The target is a bacterial reactive intermediate/imine deaminase.

Target sequence: MKTIFTENAPAPVGPYAQAILTTNTNLLFCSGQLGIVRGQSSLVSQDVDKQAGQIFRNIEAVIEAAGCSAENIIKVNIFLTDLNDFAAVNKIFSDFFENHKPARSTVEVSRLPMDAKIEIECIAETS

Starting binder sequence: GLSEEEKEARLQAAADRYIAEQGDPSLTYELVPEESPNGYPKADLIVTDKDGNVPNVLIQAPKN

Structure prediction before any mutation:
């Protein structure tokens, strides 16, 4: 396996990697992202749509480091603290993926790190 | 675009930061630059610890 590290996304703040690339199955397993800009310790906004936008910028940087684009993403998990935010998130999701439709799960959780409103993780297929 | 010297310098700095963040002073590394279609400096980082294990890392340096 290969560990992915890019300085174009927030660095890990614990014992984890931004993503892991498998060597035998061409899969990229990405860590969940919060709406934080690289090098900063706070959320970009209290607004869920702005958090989602920043999350997708972070995801894009991580998958690009592994040679992937949004069209290579096969699975997305979305964690919300309030499912009433789903419609707003869905607009940001659609703008990012355009005509690509990855498999998706969306669930409500009690809390997220930093009191974030949203966290997104993905799996991509390489080449 | 970046000169090869500039790409190497950014990759070296990124590798040094990555290795420092691992918290293991026994780590040494070798950079093996890769082609990068999007123009970001990119390399395989071959890491060696005191036990001879080599965790493979794909590292990308900043745009700017």
């Amino acid at each position: 396996m290969k560990t992915i590290f890019t300085e174009n996304a927030p660095a890990p703040v614990g014992p984890y990697a931004q993503a892991i690339l498998t060597t035998n199955t061409n899969l990229l397993f990405c860590s969940g992202q919060l709406g934080i800009v690289r090098g900063q310790s706070s959320l970009v906004s209290q607004d869920v749509d702005k958090q989602a936008g920043q999350i997708f910028r972070n995801i894009e940087a991580v998958i690009e480091a592994a040679g992937c684009s949004a069209e290579n993403i096969i699975k997305v998990n979305i964690f919300l603290t309030d499912l009433n935010d789903f419609a707003a998130v869905n607009k940001i999701f659609s703008d990012f993926f355009e005509n690509h439709k990855p498999a998706r799960s969306t669930v409500e959780v009690s809390r997220l790190p930093m009191d974030a409103k949203i966290e997104i993780e993905c799996i991509a297929e390489t080449s | 675009g970046l000169s090869e010297e500039e790409k190497e310098a950014r990759l070296q700095a990124a590798a040094d930061r990555y290795i420092a963040e691992q918290g293991d002073p026994s780590l040494t590394y070798e950079l093996v630059p890769e082609e990068s279609p999007n123009g970001y400096p990119k390399a395989d980082l071959i890491v060696t610890d005191k036990d001879g294990n080599v965790p493979n890392v794909l590292i990308q340096a900043p745009k700017n």

All structures and outcomes described here are computed predictions, not experimental measurements.

## Round 1: I59W and P62T

Problem: In the starting binder, strand residue Ile59 rests against the target's Phe5, and loop residue Pro62 against its Glu7. True or false: a variant with I59W and P62T is predicted to bind about as well?

Solution: False; predicted binding is worse, and the starting design remains the running best. The variant cannot be placed reliably on the target, so its contacts cannot tell us which substitution is responsible.

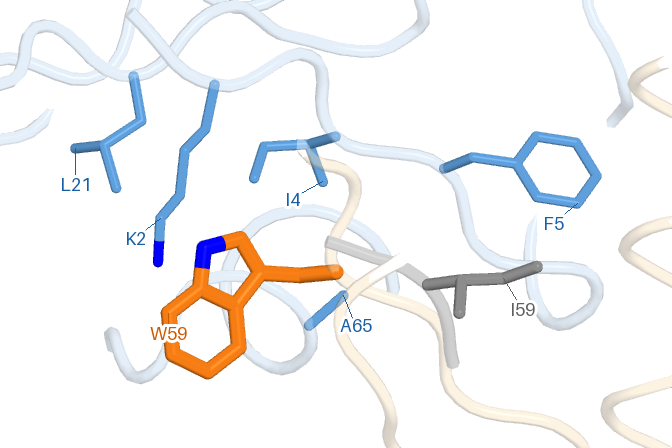
I59W near target Lys2, Ile4 and Phe5, with the old side chain gray, the new one orange and target residues blue. Only one of the repeated predictions is pictured each time, with dashes for its possible hydrogen bonds; only those that persist from model to model count as bonds in the text.

## Round 2: L58I and I59Q

Problem: The binder's Leu58 touches target Ile4 and forms backbone hydrogen bonds with target Thr3 and Phe5, while its strand neighbor Ile59 contacts Phe5. Do L58I and I59Q make a better predicted binder?

Solution: No, a poorer one, and both are dropped. No dependable binding position emerges. Polar glutamine may be a poor partner for the target's aromatic ring, though this pair does not isolate it.

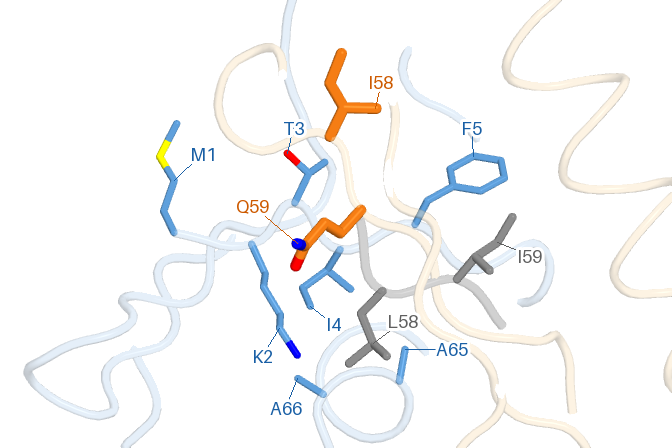
L58I and I59Q, overlaid on the earlier design's pose, beside target Thr3, Ile4 and Phe5.

## Round 3: P33G and L58I

Problem: L58I returns, again replacing the leucine against target Ile4. With it comes P33G, in a binder loop that makes no lasting target contact. Should we expect a boost in binding?

Solution: Yes, a boost is predicted, and both substitutions enter the running best. The binder's Ile58 keeps the backbone bonds and touches target Lys2 as well as Ile4. Isoleucine branches near the backbone and favors strands, which may steady this pairing, but the loop glycine could also contribute.

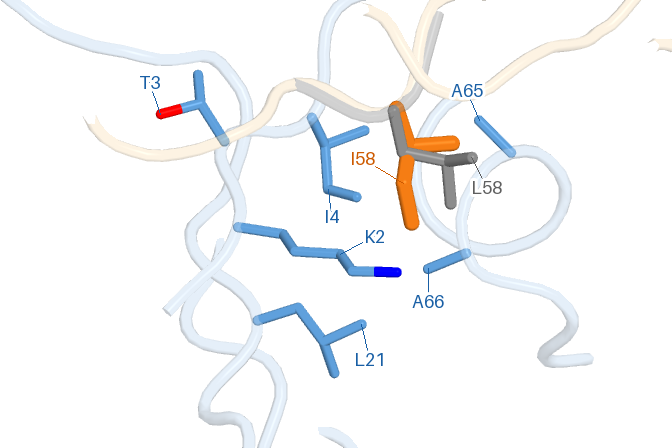
L58I among target Lys2, Thr3 and Ile4.

## Round 4: P62A

Problem: P62A replaces the binder's loop proline that lies against target Glu7. True or false: the variant and the running best have about equal predicted binding?

Solution: False; the variant is predicted to bind better and is carried forward. The binder's Ala62 still touches target Glu7 and adds a backbone hydrogen bond to it, while its Gln60 gains a hydrogen bond to target Glu64. Alanine has the backbone NH that proline lacks, plus more freedom, which probably helps the loop settle against the target.

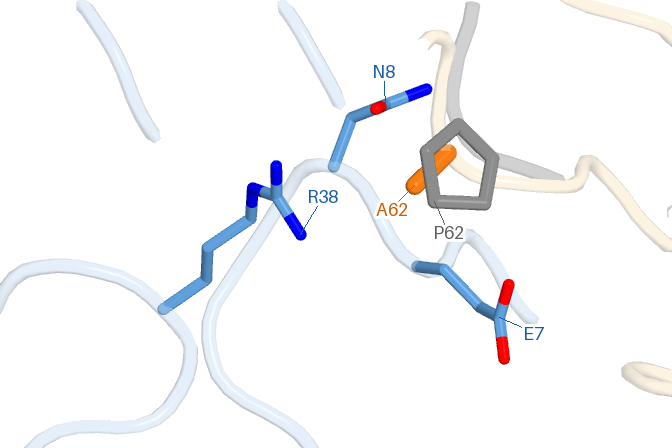
P62A beside target Glu7, Asn8 and Arg38.

## Round 5: K42Q and Q60E

Problem: On the binder's strands, Lys42 touches target Ala65 and bonds to its backbone, and Gln60 hydrogen-bonds to target Thr6, Asn8 and Glu64. Is the version with K42Q and Q60E a better predicted binder?

Solution: No, it is a far poorer one, with no trustworthy modelled placement, and it is discarded. Removing a positive charge and adding a negative one near target Glu64 plausibly creates repulsion.

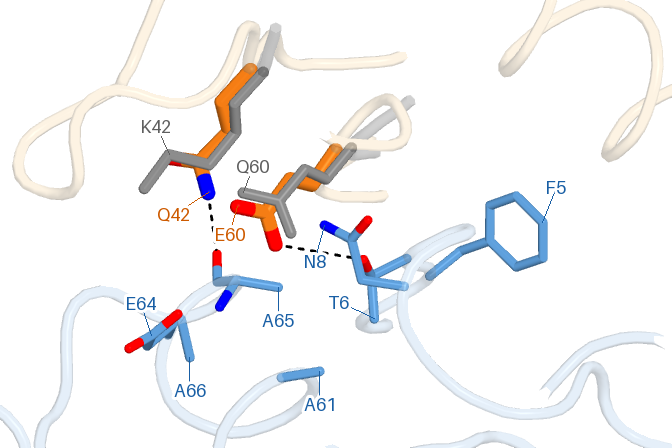
Q60E and K42Q near target Thr6, Asn8, Glu64 and Ala65.

## Round 6: P55S and N56E

Problem: On the binder strand that pairs with the target, Pro55 has no regular target partner, and Asn56 bonds backbone to backbone with target Thr3. Should we expect P55S and N56E to strengthen binding?

Solution: Yes, stronger binding is predicted, and both are kept. The binder's Glu56 retains the backbone bond and lies against target Lys2, although its Lys42 stops packing against target Ala65. An acid beside the target's lysine may be favorable, but no salt bridge is modelled for Glu56, and P55S may share the credit.

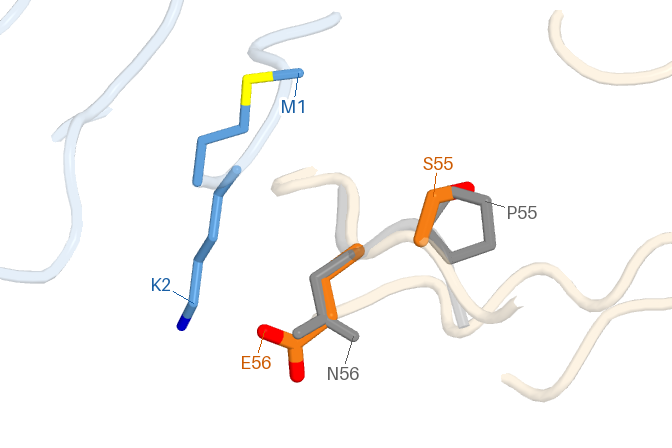
N56E and P55S next to target Met1 and Lys2.

## Round 7: E21L, E35D and I59L

Problem: The binder's helix residue Glu21 only grazes target Phe5, its strand residue Ile59 rests on that ring, and its loop residue Glu35 has no stable target contact. True or false: E21L, E35D and I59L leave predicted binding about the same?

Solution: False; predicted binding improves, and all three join the running best. The binder's Leu21 and Leu59 both contact target Phe5. Trading a charge for a nonpolar side chain beside the ring is the likeliest explanation, though E21L is not tested alone.

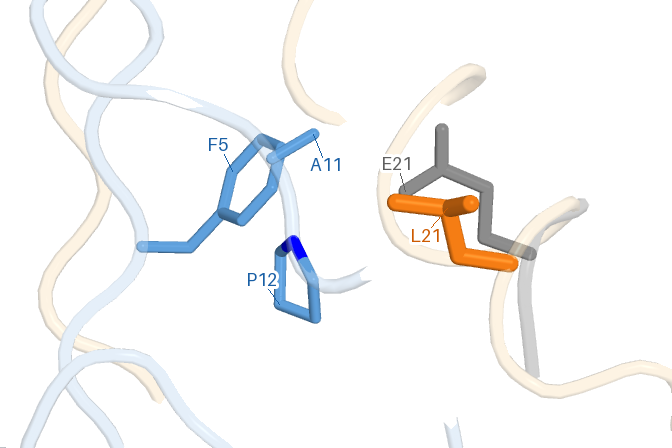
E21L with target Phe5, Ala11 and Pro12.

## Round 8: Y18F, K42S and Q60M

Problem: The binder's helix residue Tyr18 touches target Phe5, its Lys42 bonds to the backbone of target Ala65, and its Gln60 hydrogen-bonds to target Thr6 and Asn8. Do Y18F, K42S and Q60M give a better predicted binder?

Solution: No, the two are on par, and the running best stays. In the binder, Phe18 touches target Thr3 and Phe5, Ser42 loses contact, and Met60 keeps the backbone bonds and packing without the side-chain hydrogen bonds. Either the lost bonds matter little or the new packing offsets them.

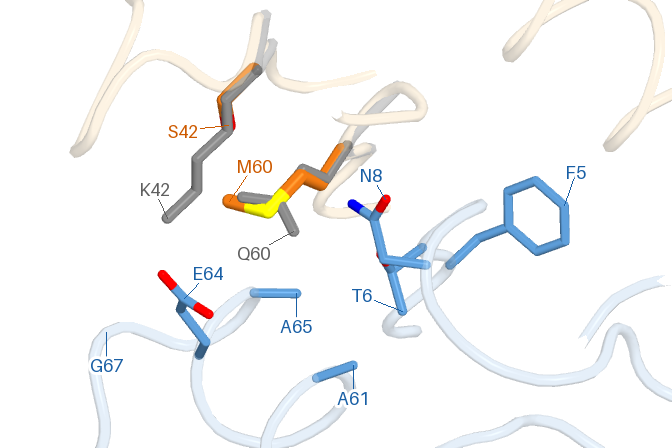
Q60M and K42S near target Thr6, Asn8 and Ala65.

## Round 9: R17I, L21F and E56R

Problem: The binder's helix residues Arg17 and Leu21 contact target Phe5, with Arg17 also forming a salt bridge to target Glu7. Its Glu56 sits against target Lys2. Should we expect a boost from R17I, L21F and E56R?

Solution: No, expect a steep decline; none is kept. The binder's Ile17 only brushes target Phe5 and Glu7, its Phe21 leaves Phe5 and skims target Pro12, and its Arg56 loses the Lys2 contact. Loosening helix and strand together may explain the size of the drop.

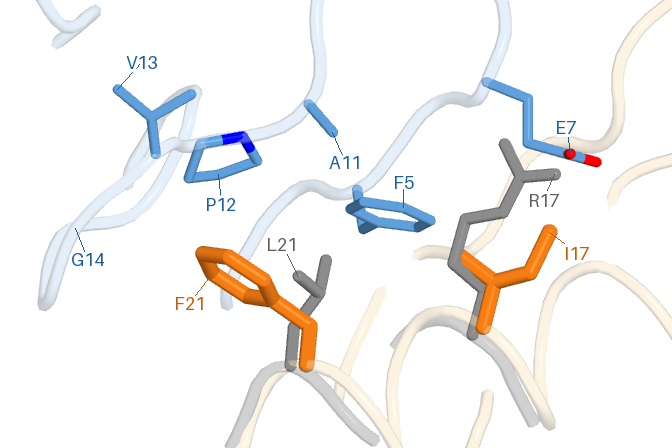
L21F and R17I near target Phe5, Glu7 and Pro12.

## Round 10: E56R

Problem: Now E56R alone replaces the binder glutamate beside target Lys2. True or false: predicted binding about matches that of the running best?

Solution: False; it is worse, so the glutamate stays. The binder's Arg56 keeps its backbone bond to target Thr3 but no longer touches Lys2, consistent with repulsion between positive charges. The smaller decline suggests that the helix substitutions added to the loss in round 9.

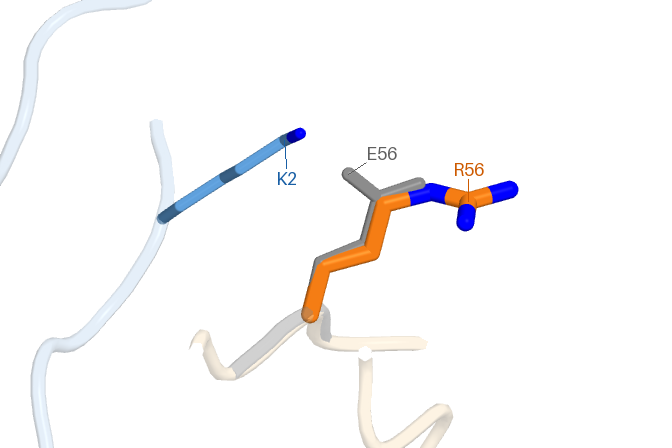
E56R beside target Lys2.

## Round 11: Y18H and E56I

Problem: The binder's Tyr18 leans on target Phe5, and its Glu56 on target Lys2. Is a version with Y18H and E56I predicted to be the better binder?

Solution: No, it is predicted to be poorer and is set aside. Both new residues keep the same partners, so the contacts do not explain the decline. Histidine's smaller, more polar ring or the missing negative charge could be responsible.

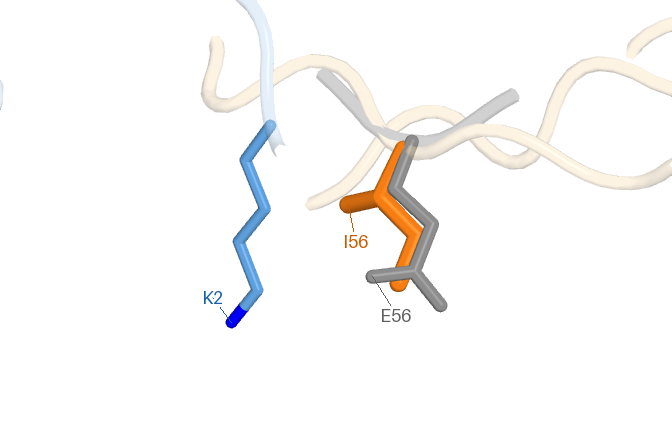
E56I beside target Lys2.

## Round 12: L21R, Y40F and E56A

Problem: The binder's Leu21 contacts target Phe5, its loop residue Tyr40 grazes target Asn8 and Glu64, and its Glu56 touches target Lys2. Should we expect L21R, Y40F and E56A to improve binding?

Solution: No, expect little change; the running best stands. The binder's Arg21 still contacts Phe5, and its Phe40 settles against Asn8. Its Ala56 loses Lys2, but its Asp44 forms a salt bridge to that lysine, perhaps compensating. Two other links disappear: binder Ala14 to target Glu7, and the hydrogen bond from binder Gln60 to target Asn8. Gains and losses may cancel.

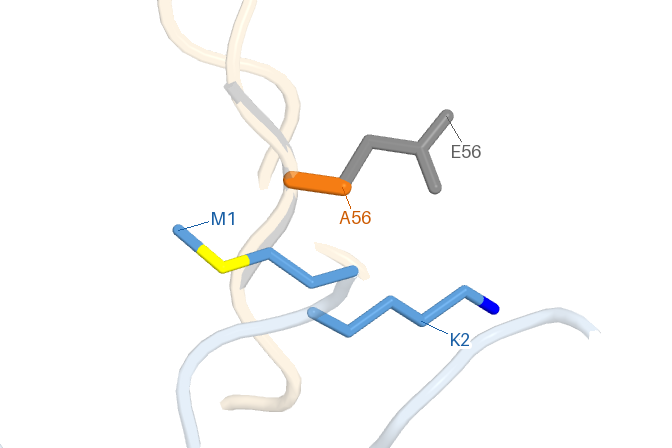
E56A next to target Met1 and Lys2.

## Round 13: Q60S

Problem: The binder's Gln60 hydrogen-bonds to target Thr6 and Asn8 and lies against Thr6 and Ala65. True or false: shortening it with Q60S leaves predicted binding about equal?

Solution: True, and the running best is unchanged. The binder's Ser60 loses those hydrogen bonds but still touches target Thr6 and pairs with the backbone of target Phe5 and Glu7. Binder Lys42 shifts from target Ala65 to Glu64, gaining a salt bridge. The glutamine's side-chain bonds therefore seem replaceable.

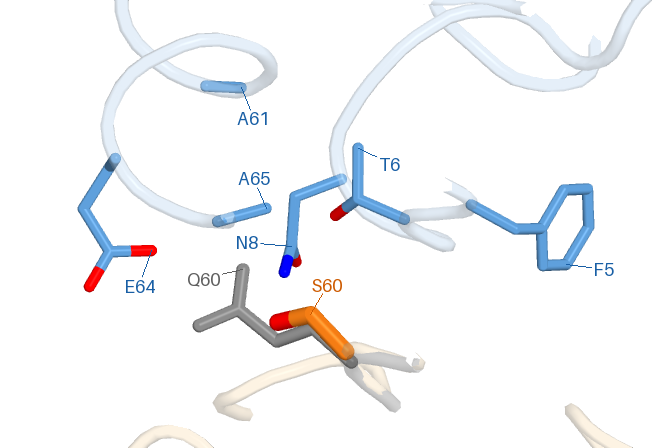
Q60S among target Thr6, Asn8, Glu64 and Ala65.

## Round 14: L31I, E34Y and G39P

Problem: The binder's Leu31, on its first strand, and its loop residues Glu34 and Gly39 make no lasting target contact. Do L31I, E34Y and G39P yield a better predicted binder?

Solution: Yes, and all three are carried forward. The new residues also stay off the interface, and binder Asn38 loses a hydrogen bond to target Glu64, so contacts do not account for the gain. A strand-favoring isoleucine and a stiff proline might stabilize the binder's own fold.

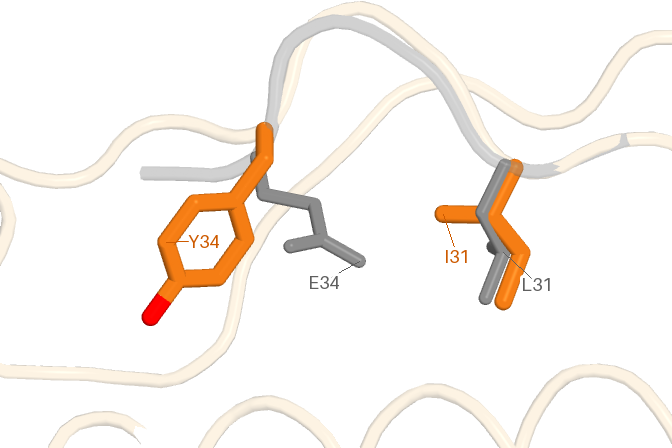
L31I and E34Y, with no target residue near enough to be drawn.

## Round 15: R17L, E56V and K63A

Problem: The binder's Arg17 forms a salt bridge with target Glu7, and its Glu56 touches target Lys2. Its loop residue Lys63 contacts target Asn8 and forms a salt bridge with target Glu64. Should we expect a boost from R17L, E56V and K63A?

Solution: No, expect a decline; the variant is dropped. The binder's Leu17 contacts target Phe5 and its Val56 still meets Lys2, but both salt bridges vanish, along with backbone bonds from binder positions 61 and 63 to Asn8. Nonpolar packing apparently fails to repay these polar losses.

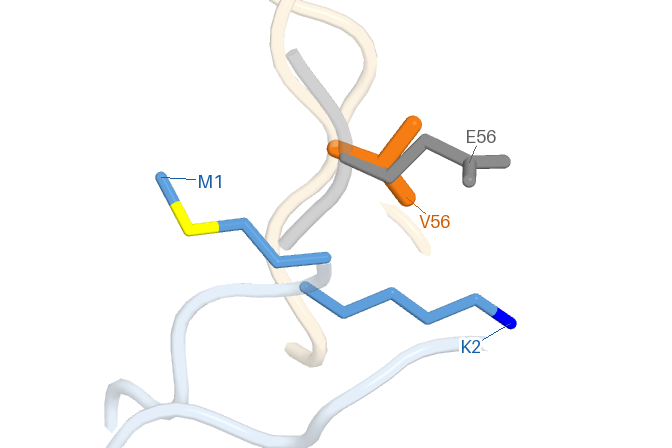
E56V next to target Met1 and Lys2.

## Round 16: K42E, I58L and L59Q

Problem: The binder's Lys42 bonds to the backbone of target Ala65, its Ile58 touches target Lys2 and Ile4, and its Leu59 meets target Phe5. True or false: K42E, I58L and L59Q leave predicted binding about level?

Solution: False; predicted binding is far worse, and none is retained. With no reliable bound arrangement, the reasons are tentative. The variant puts an acid near target Glu64, undoes part of round 3's change, and places glutamine beside Phe5 as in round 2.

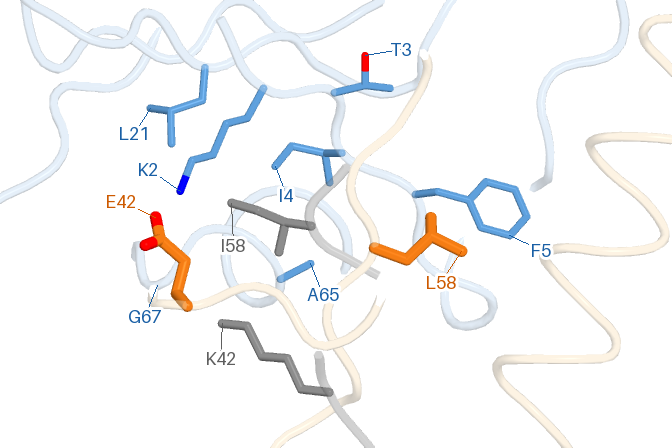
I58L and K42E, overlaid on the earlier design's pose, near target Lys2, Ile4 and Ala65.

## Round 17: A13R, R17H, Q60N and A61G

Problem: On the binder's helix, Ala13 has no regular target partner and Arg17 forms a salt bridge with target Glu7. Binder Gln60 hydrogen-bonds to target Thr6, Asn8 and Glu64, and the loop residue after it, Ala61, makes a backbone bond to Asn8. Do A13R, R17H, Q60N and A61G make a better predicted binder?

Solution: Yes, and it becomes the running best. The binder's His17 touches target Phe5 and Glu7 and hydrogen-bonds to the latter, which its Arg13 just brushes. Binder Asn60 and Gly61 preserve the backbone bonds, though the glutamine's side-chain bonds and the bond from binder Lys42 to target Ala65 are lost. Histidine may suit a spot between a ring and an acid, but no single substitution can be credited.

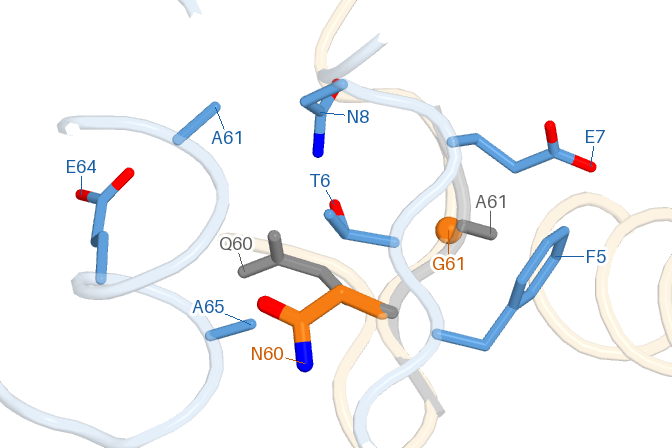
Q60N and A61G near target Thr6, Glu7, Asn8 and Ala65.

## Round 18: E56D, N60E and G61A

Problem: The binder's Glu56 touches target Lys2, its Asn60 rests against target Thr6 and Ala65, and its Gly61 makes a backbone bond to target Asn8. Should we expect E56D, N60E and G61A to boost binding?

Solution: No, expect a decline, so the running best holds. Hydrogen bonds are actually gained, including from binder Glu60 to target Thr6 and Asn8. However, the binder's shorter Asp56 misses Lys2, and its His17 stops packing against target Glu7. These losses, or an acid near target Glu64, may outweigh the new bonds.

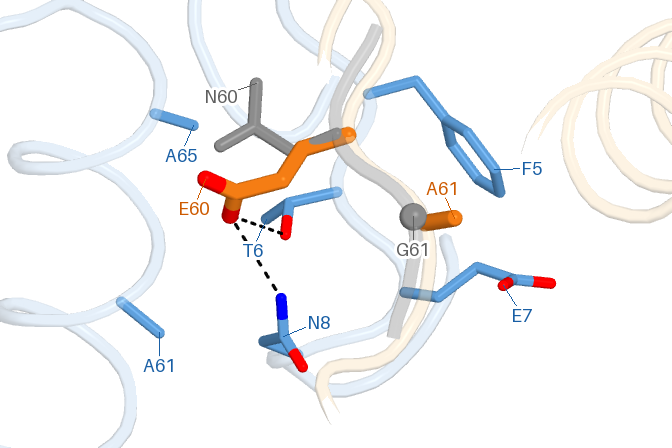
N60E and G61A near target Thr6, Glu7 and Asn8.

## Round 19: L21A and I58F

Problem: The binder's Leu21 lies against target Phe5, and its Ile58 against target Lys2 and Ile4. True or false: a variant with L21A and I58F is predicted to bind about as well as the running best?

Solution: False; it is predicted to bind far worse and is rejected. The binder's Ala21 loses contact, while its Phe58 keeps the old partners and also reaches the target's Leu21 and Ala66. Uncovering Phe5, crowding the strand with a bulky ring, or both could explain the loss.

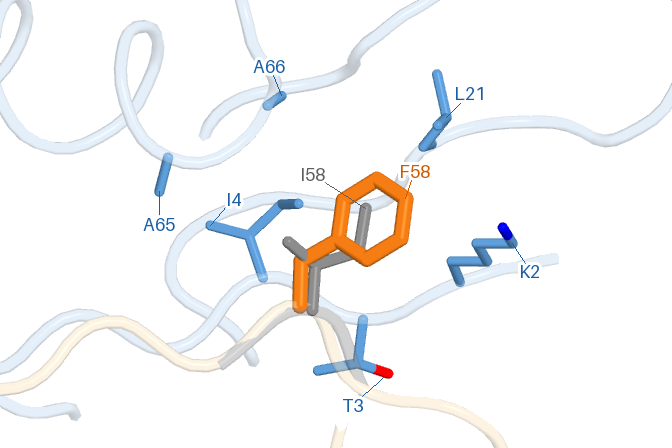
I58F among target Lys2, Ile4, Leu21 and Ala66.

## What the predictions favor

The best design overall comes from round 17. It is predicted to bind far better than the starting design, and its interface is modelled with confidence.

Final binder sequence: GLSEEEKEARLQRAADHYIALQGDPSLTYEIVGYDSPNPYPKADLIVTDKDGNVSEVILNGAKN

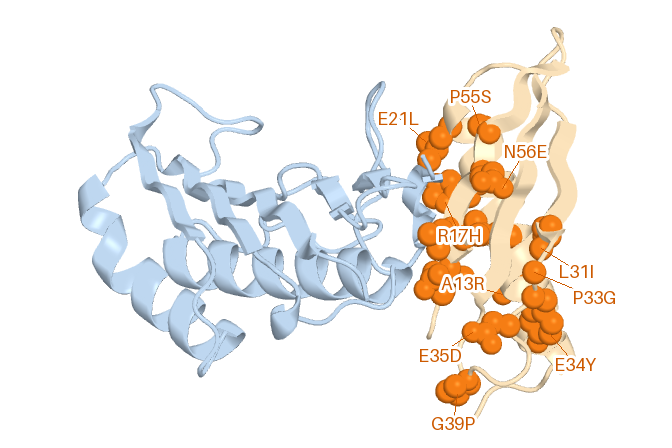
The whole final complex, with the target pale blue, the binder pale orange and side chains that differ from the start as orange spheres.

The predictions favor a binder strand whose positions 56, 58 and 60 pair, backbone to backbone, with target Thr3, Phe5 and Glu7. On that strand they favor glutamate at 56 beside target Lys2, isoleucine at 58 against target Ile4, and aliphatic residues at 57 and 59. Binder position 60 accepts several uncharged side chains. In the loop that follows, alanine is preferred to proline at 62, while Gly61 and Lys63 hold target Asn8 and the lysine also pairs with target Glu64.

On the binder's helix, the favored arrangement surrounds target Phe5 with rings and nonpolar surface from His17, Tyr18 and Leu21. Binder Ala14 rests against target Glu7, and position 17 supplies a polar partner for that acid.

The clearest thing to avoid in the binder is arginine at 56, which lowers predicted binding on its own. Combined substitutions argue more tentatively against acids at 42 or 60, glutamine or tryptophan at 59, purely aliphatic residues at 17, and alanine at 21 together with phenylalanine at 58.